How does a nanobody hold on to a patch of protein that is part oily and part charged? The site here is mostly helical and places valine, methionine, phenylalanine and isoleucine alongside glutamate and arginine. A binder has to cover the nonpolar groups without leaving the charged ones cut off from water and short of partners.

The target is a HigA family addiction module antidote protein from Bacteroidota, possibly a single domain of it: MSTYKVIGNDGRELRPAFPTHPGEVLEMELEARELKKSSFAMDLRMYPSHFSDILKGRRGISAAIALKLEKALGIDAAFWLRMQMDYDLAIERQKLVEA

The starting nanobody (VHH) is: QVQLQESGGGLVAAGGSLRLSCAASGNTSSIKTMGWYRQAPGKERELVASITFAGSTNYADSVKGRFTISRDNAKNTVYLAMASLKPEDTAVYYCAAAEKYFPAGRYLRVSEIDYWGQGTQVTVSS

Modelled complex:
């Protein structure tokens, strides 16, 4: 299973690009603004474990969370949602190629 | 491969305004931060302003309140609106792009820039 490769019509190995999970951008913004993760999660009325999962890419950003981030950070809710969508699509496309 | 195309430089009187543009083309999906650097004769290239694809901005202290960076994601273009120009703003201005994300307040070294434009001359006469 782990030893086969996906080969395109021209005989070359296909290597899809991996878009960034929005949690990575969020973590970088918090670090640069010197905001503590646990305190920020509480300001958003979110359990710290839920927020940690978002930062680590284990949990997605919903519309509700995106609006909270827009208010707190000044980064458009639509940005967070588009980035989450691009990530989700890339993961699903990779599953189709590797299946 | 990313190419950066600058425009908008020129000669302007002190107190005047100018707007620089930088259009990115090629494989732009990997670009996370774009910005403007400048280099005056005999000086090192220095950060002027940067903006991430999320809209997070950073400014050199010497230009805060006078310069504004913005971007149009649909056109892969960043702009630098320069107002209240001073003779000390005279320099070659370079568009820069990085595949790394550099949010507000983070130092962005010249060595961390992946792509550079050709430069556009801005001259502010007294």
């Amino acid at each position: 299973m782990s030893t086969y490769k996906v080969i395109g019509n021209d005989g070359r190995e296909l290597r899809p690009a991996f878009p960034t999970h929005p949690g990575e951008v969020l973590e970088m913004e918090l670090e640069a603004r010197e905001l503590k993760k646990s305190s920020f999660a509480m300001d958003l009325r979110m359990y710290p474990s839920h927020f940690s999962d978002i930062l680590k890419g284990r949990r997605g950003i919903s519309a509700a969370i995106a609006l909270k981030l827009e208010k707190a950070l000044g980064i458009d809710a639509a940005f967070w949602l588009r980035m989450q969508m691009d990530y989700d699509l890339a993961i699903e496309r990779q599953k189709l190629v590797e299946a | 491969q990313v190419q950066l195309q600058e425009s908008g430089g020129g000669l302007v009187a002190a107190g005047g305004s100018l707007r620089l543009s930088c259009a990115a083309s090629g494989n732009t999906s990997s670009i996370k931060t774009m910005g403007w650097y400048r280099q005056a004769p005999g000086k090192e290239r220095e950060l002027v302003a940067s903006i991430t694809f999320a809209g997070s901005t950073n400014y050199a202290d010497s230009v805060k309140g006078r310069f504004t960076i913005s971007r149009d994601n649909a056109k892969n273009t960043v702009y630098l609106a320069m107002a209240s120009l001073k003779p000390e703003d005279t320099a070659v201005y370079y568009c820069a792009a990085a595949e790394k994300y550099f949010p507000a307040g983070r130092y962005l070294r010249v060595s961390e820039i992946d792509y550079w434009g050709q430069g556009t001359q801005v001259t502010v006469s007294s």

All structures and outcomes here come from computation, and none from an assay. Residues are numbered sequentially along each chain, not by an antibody scheme. Each mutant is built from and compared with the current lead, which at first is the starting design.

## Mutant 1: F53L

Q: What does F53L, in the binder's CDR2, do to computed binding?

A: It goes down. Binder F53 rests against target F79 and M83, whereas the leucine mutant cannot be placed reliably on the target. Leucine is still hydrophobic, so the loss suggests that the flat aromatic ring suits these neighbours better than a smaller, branched chain.

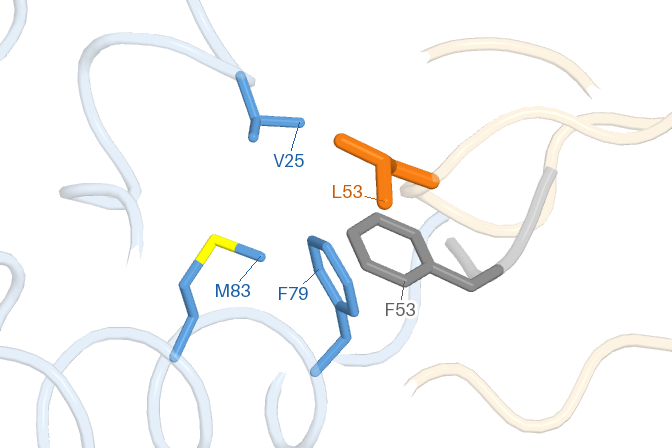
F53L near target V25, F79 and M83, with the old side chain gray, the new one orange and the target's residues blue. These views use one predicted model apiece and draw its polar contacts as dashes; the description keeps to bonds found in a majority of the models.

## Mutant 2: Y101F

Q: Y101F removes a hydroxyl from CDR3. What is the predicted effect?

A: Negative. Binder Y101 lies against target V25, M28 and E29 and forms a hydrogen bond with E29. The mutant has no dependable binding geometry. Since phenylalanine keeps the ring, the likely cost is the loss of a donor for the glutamate.

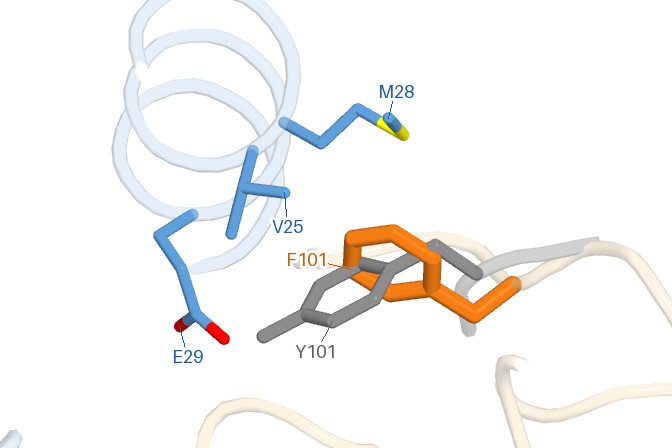
Y101F laid onto the earlier design's pose, with target V25, M28 and E29.

## Mutant 3: A54L

Q: How does the larger side chain of A54L fare in CDR2?

A: Computed binding falls. The binder's small A54 nestles against target I75 and F79, and with leucine the modelled arrangement becomes uncertain. A hydrophobic neighbourhood does not guarantee spare room, and this one may fit little more than a methyl group.

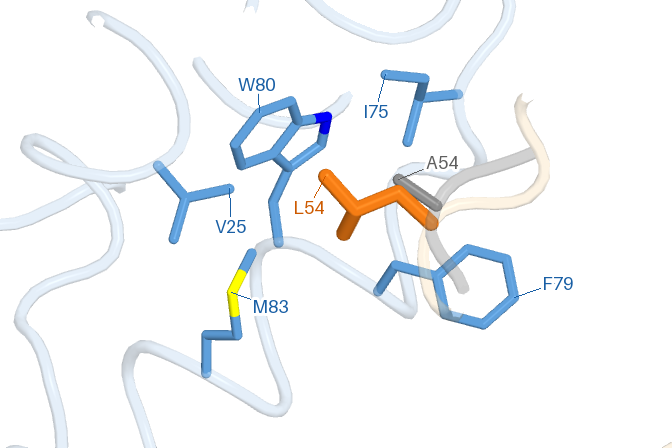
A54L with target V25, I75, F79, W80 and M83.

## Mutant 4: Y101E

Q: What happens when Y101E puts an acid in CDR3?

A: The predicted effect is negative, and no reliable complex emerges. Glutamate lacks the ring that covers target V25 and M28. It would also replace a hydrogen bond donor with a negative charge near target E29, which probably repels it.

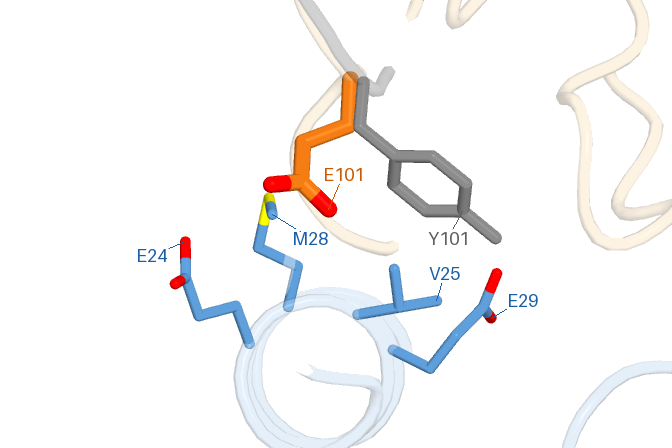
Y101E laid onto the earlier design's pose, with target E24, V25, M28 and E29.

## Mutant 5: F53W

Q: F53W enlarges an aromatic side chain in CDR2. Which way does computed binding move?

A: Down. The phenylalanine's contacts with target F79 and M83 give way to an uncertain placement. With leucine also disfavored, the inference is that this spot selects for shape, and that neither hydrophobicity nor aromaticity is enough. The starting design remains the current lead.

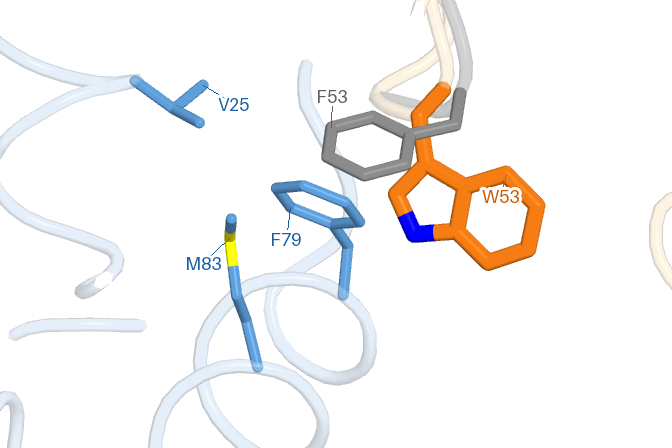
F53W laid onto the earlier design's pose, with target V25, F79 and M83.

## Mutant 6: P103G

Q: What follows from replacing a CDR3 proline in P103G?

A: Computed binding goes up. Binder P103 sits against target M28, E29 and A32, while glycine only grazes E29 and A32. The new contacts appear next door, where binder A104 makes a backbone hydrogen bond to target E29 and leans on target R33.

Proline restricts the backbone and glycine frees it, so the loop can plausibly settle into a better fit. This mutant becomes the current lead.

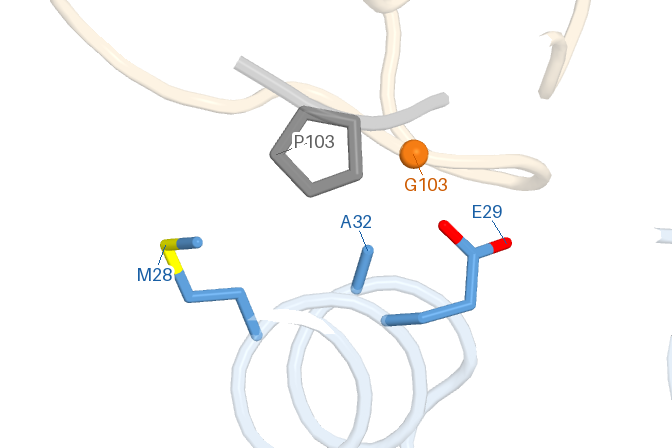
P103G with target M28, E29 and A32.

## Mutant 7: S56R

Q: How does a positive charge in CDR2, from S56R, affect the prediction?

A: Computed binding drops sharply. Binder S56 forms a hydrogen bond with target E29, and the arginine mutant finds no trustworthy position on the target. A salt bridge might seem possible, but arginine is probably too long to replace serine's short link, and target R33 could repel it.

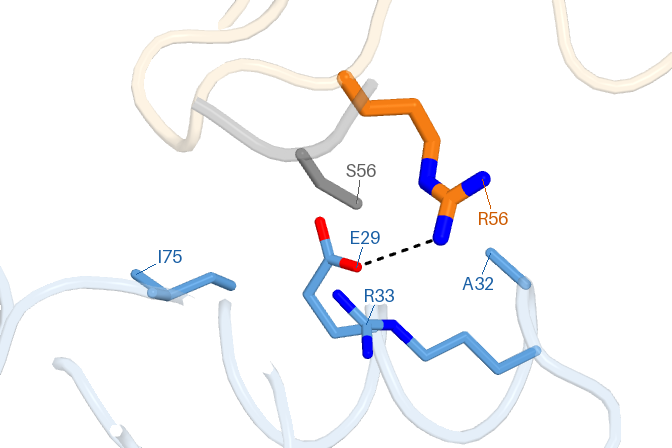
S56R with target E29, A32, R33 and I75.

## Mutant 8: S29T/K32F

Q: What is the predicted effect of S29T/K32F, both in CDR1?

A: It is negative. Binder S29 has no consistent contact, and threonine only brushes target A17. At binder position 32, phenylalanine meets target M28 just as lysine does. Farther away, binder A104 loses its hydrogen bond to target E29 and its contact with R33. This mutant alone cannot show which substitution is responsible.

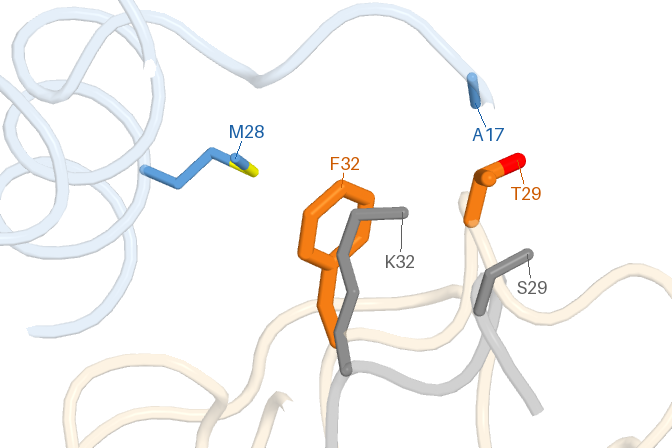
S29T/K32F with target A17 and M28.

## Mutant 9: K32F

Q: What does K32F do by itself?

A: Computed binding goes down. The contact with target M28 persists, but binder A104 again lets go of target E29 and R33. K32F is therefore enough to cause these losses without S29T. The ring may shift the way the nanobody sits, at the expense of CDR3.

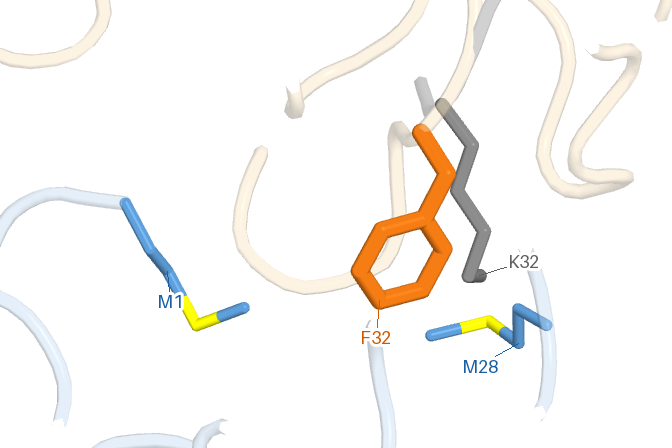
K32F with target M1 and M28.

## Mutant 10: Y101K

Q: Y101K puts a basic side chain in CDR3. How does it fare?

A: The predicted effect is strongly negative, with no reliable docking. Lysine could in principle pair with target E29, but its flexible chain is a poor substitute for a ring over target V25 and M28. Opposite charge apparently cannot replace tyrosine's combination of packing and hydrogen bonding.

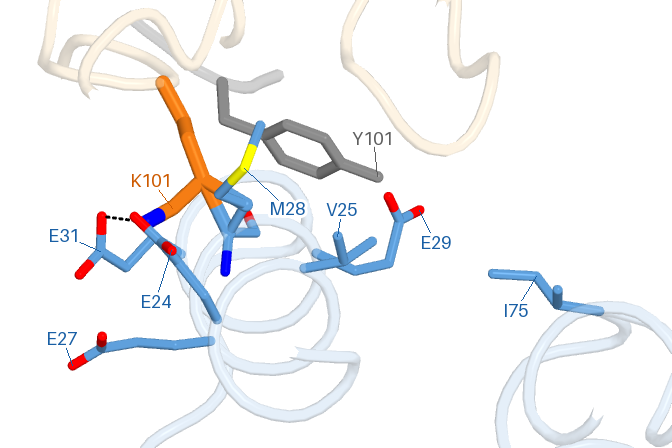
Y101K with surrounding target residues, including V25, M28 and E29.

## Mutant 11: Y101L

Q: And what of Y101L, with an aliphatic side chain at the same position?

A: Computed binding falls steeply, and the complex is again uncertain. Leucine offers nonpolar surface for target V25 and M28, but nothing to bond with E29. Taken together, the substitutions at binder position 101 suggest a need for both the ring and its hydroxyl.

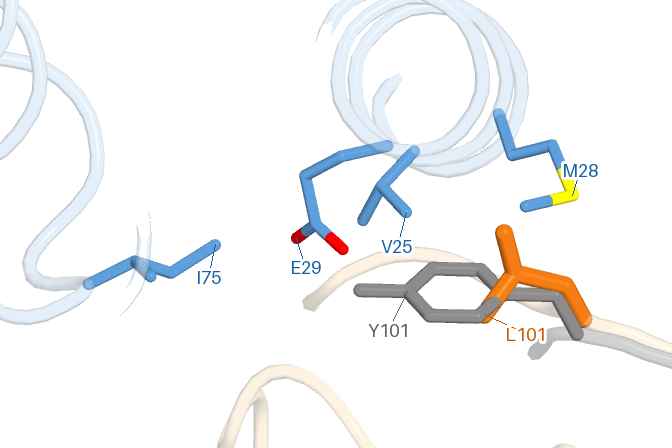
Y101L laid onto the earlier design's pose, with target V25, M28, E29 and I75.

## Mutant 12: S29T/I113V

Q: S29T/I113V makes conservative changes in CDR1 and CDR3. What is the result?

A: The predicted effect is positive. Neither binder position touches the target consistently, before or after, so the contacts do not explain the gain, and neither substitution can be credited alone. Both join P103G in the current lead.

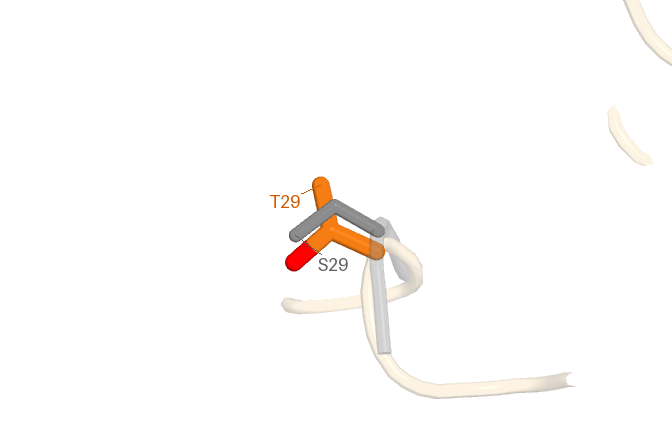
S29T, with no target residue close enough to be drawn.

## Mutant 13: K32F

Q: What does K32F do in a lead that now carries S29T/P103G/I113V?

A: Computed binding goes down by a large margin. Phenylalanine keeps lysine's contact with target M28, yet binder A104 loses its hold on target E29 and R33, and binder R106 comes away from target A32. Once more, the visible damage is in CDR3, away from the substitution.

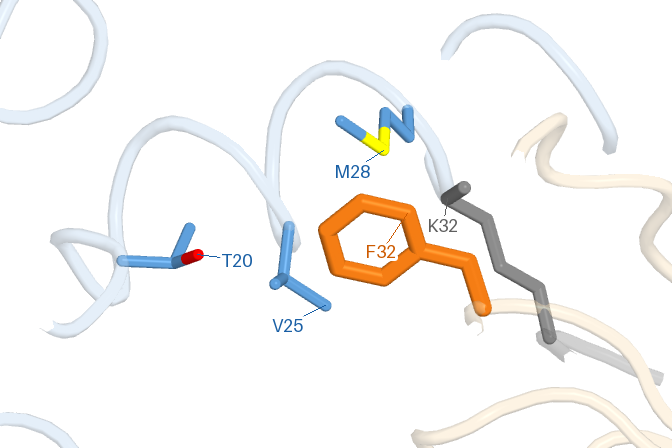
K32F with target T20, V25 and M28.

## Mutant 14: A104Q

Q: How does the prediction respond to A104Q, a longer, polar side chain in CDR3?

A: Computed binding rises. Like alanine, binder Q104 has a backbone hydrogen bond to target E29 and rests against target R33. It adds a hydrogen bond between its own backbone and that of R33.

The new bond does not use the side-chain amide, so glutamine may help by seating the loop more snugly against the helix. A104Q is carried into the current lead.

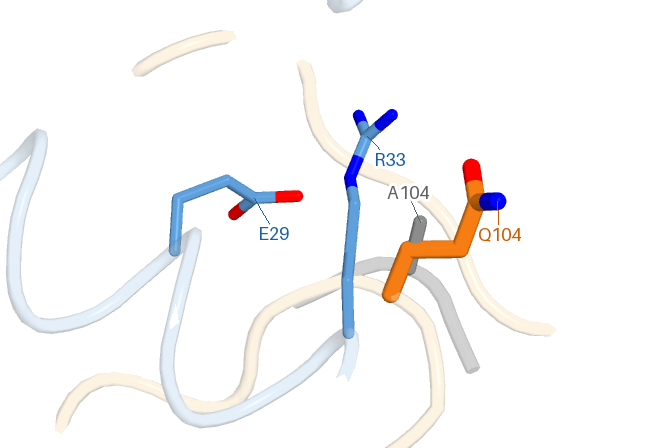
A104Q with target E29 and R33.

## Mutant 15: K32F/S56R

Q: What happens when K32F/S56R changes CDR1 and CDR2 together?

A: The predicted effect is strongly negative. In the current lead, binder K32 no longer has a regular target contact, while binder S56 still bonds to target E29. The mutant gives no dependable complex, and this comparison cannot divide the loss between the substitutions.

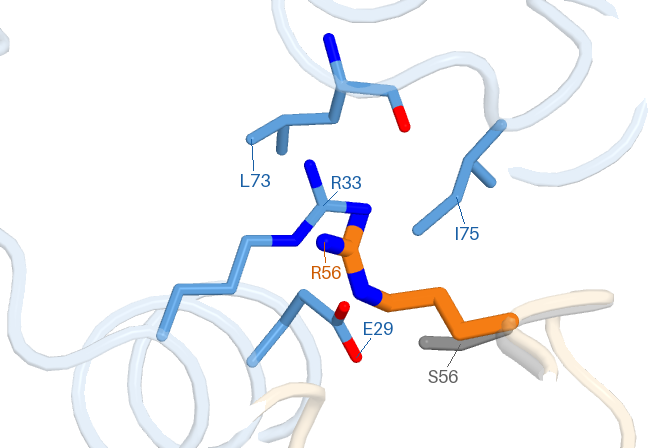
S56R from the K32F/S56R mutant laid onto the earlier design's pose, with target E29, R33, L73 and I75.

## Mutant 16: K32F

Q: How does K32F fare alone, with A104Q in place?

A: Computed binding plunges, and the nanobody's placement becomes unreliable. Binder K32 has no persistent target contact to lose here, so direct contacts do not account for the result. As in the earlier leads, an indirect effect on loop shape or orientation is plausible.

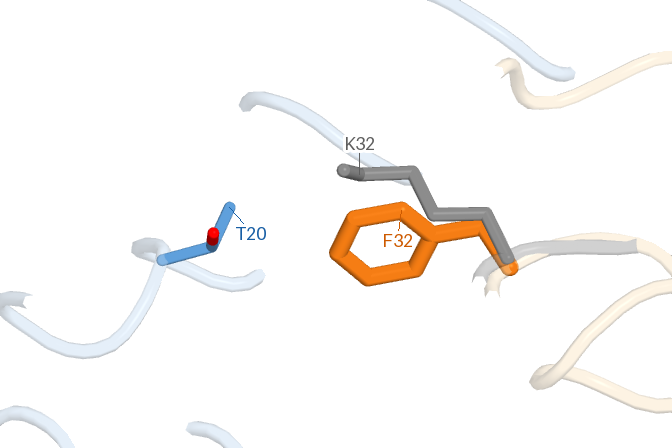
K32F laid onto the earlier design's pose, with target T20.

## Mutant 17: S56R

Q: What is the predicted effect of S56R alone in this lead?

A: Strongly negative. Serine's hydrogen bond to target E29 is given up, and no credible binding geometry takes its place. Each half of K32F/S56R is thus enough for a large computed loss, and a short hydroxyl again seems to suit this spot better than a long cation.

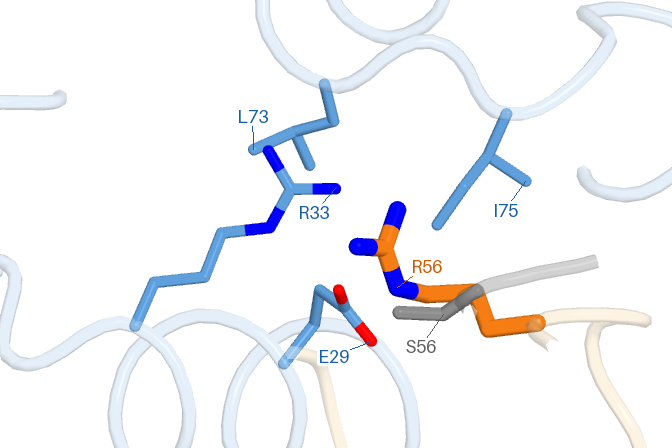
S56R with target E29, R33, L73 and I75.

## What this target wants

The best design overall carries S29T/P103G/A104Q/I113V: QVQLQESGGGLVAAGGSLRLSCAASGNTTSIKTMGWYRQAPGKERELVASITFAGSTNYADSVKGRFTISRDNAKNTVYLAMASLKPEDTAVYYCAAAEKYFGQGRYLRVSEVDYWGQGTQVTVSS

Its computed binding is far above that of the starting design, although the predicted interface is only moderately confident.

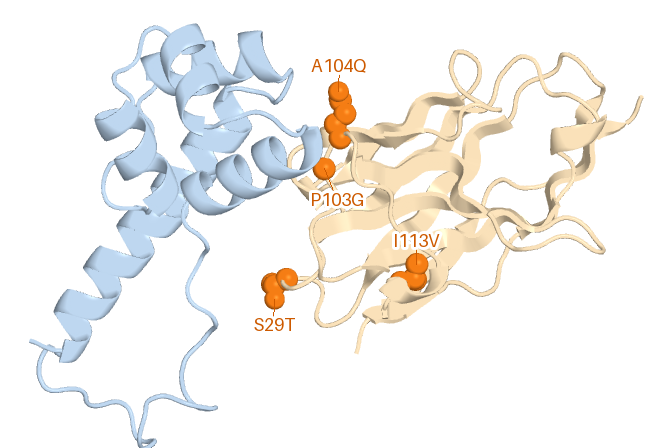
The whole final complex, with the target pale blue, the binder pale orange and the side chains that differ from the start as orange spheres.

On the hydrophobic side of the site, the predictions favor close fit from CDR2: phenylalanine at binder position 53 against target V25, F79 and M83, and a small alanine at 54 against target I75 and F79. Target E29 appears to be the polar anchor, and its favored partners are uncharged: the binder's short S56, the backbone of Q104, and Y101, whose ring also covers target V25 and M28.

In CDR3, the predictions prefer flexible glycine to proline at binder position 103, and glutamine to alanine at 104, beside target R33. Binder R106 adds contact with target A32. T29 and V113 in the binder are favored as a pair, for reasons the contacts leave open.

The predictions argue against leucine or tryptophan at binder position 53, leucine at 54, arginine at 56, and every replacement tried for Y101. They also disfavor phenylalanine in place of binder K32, even where that lysine makes no lasting contact with the target.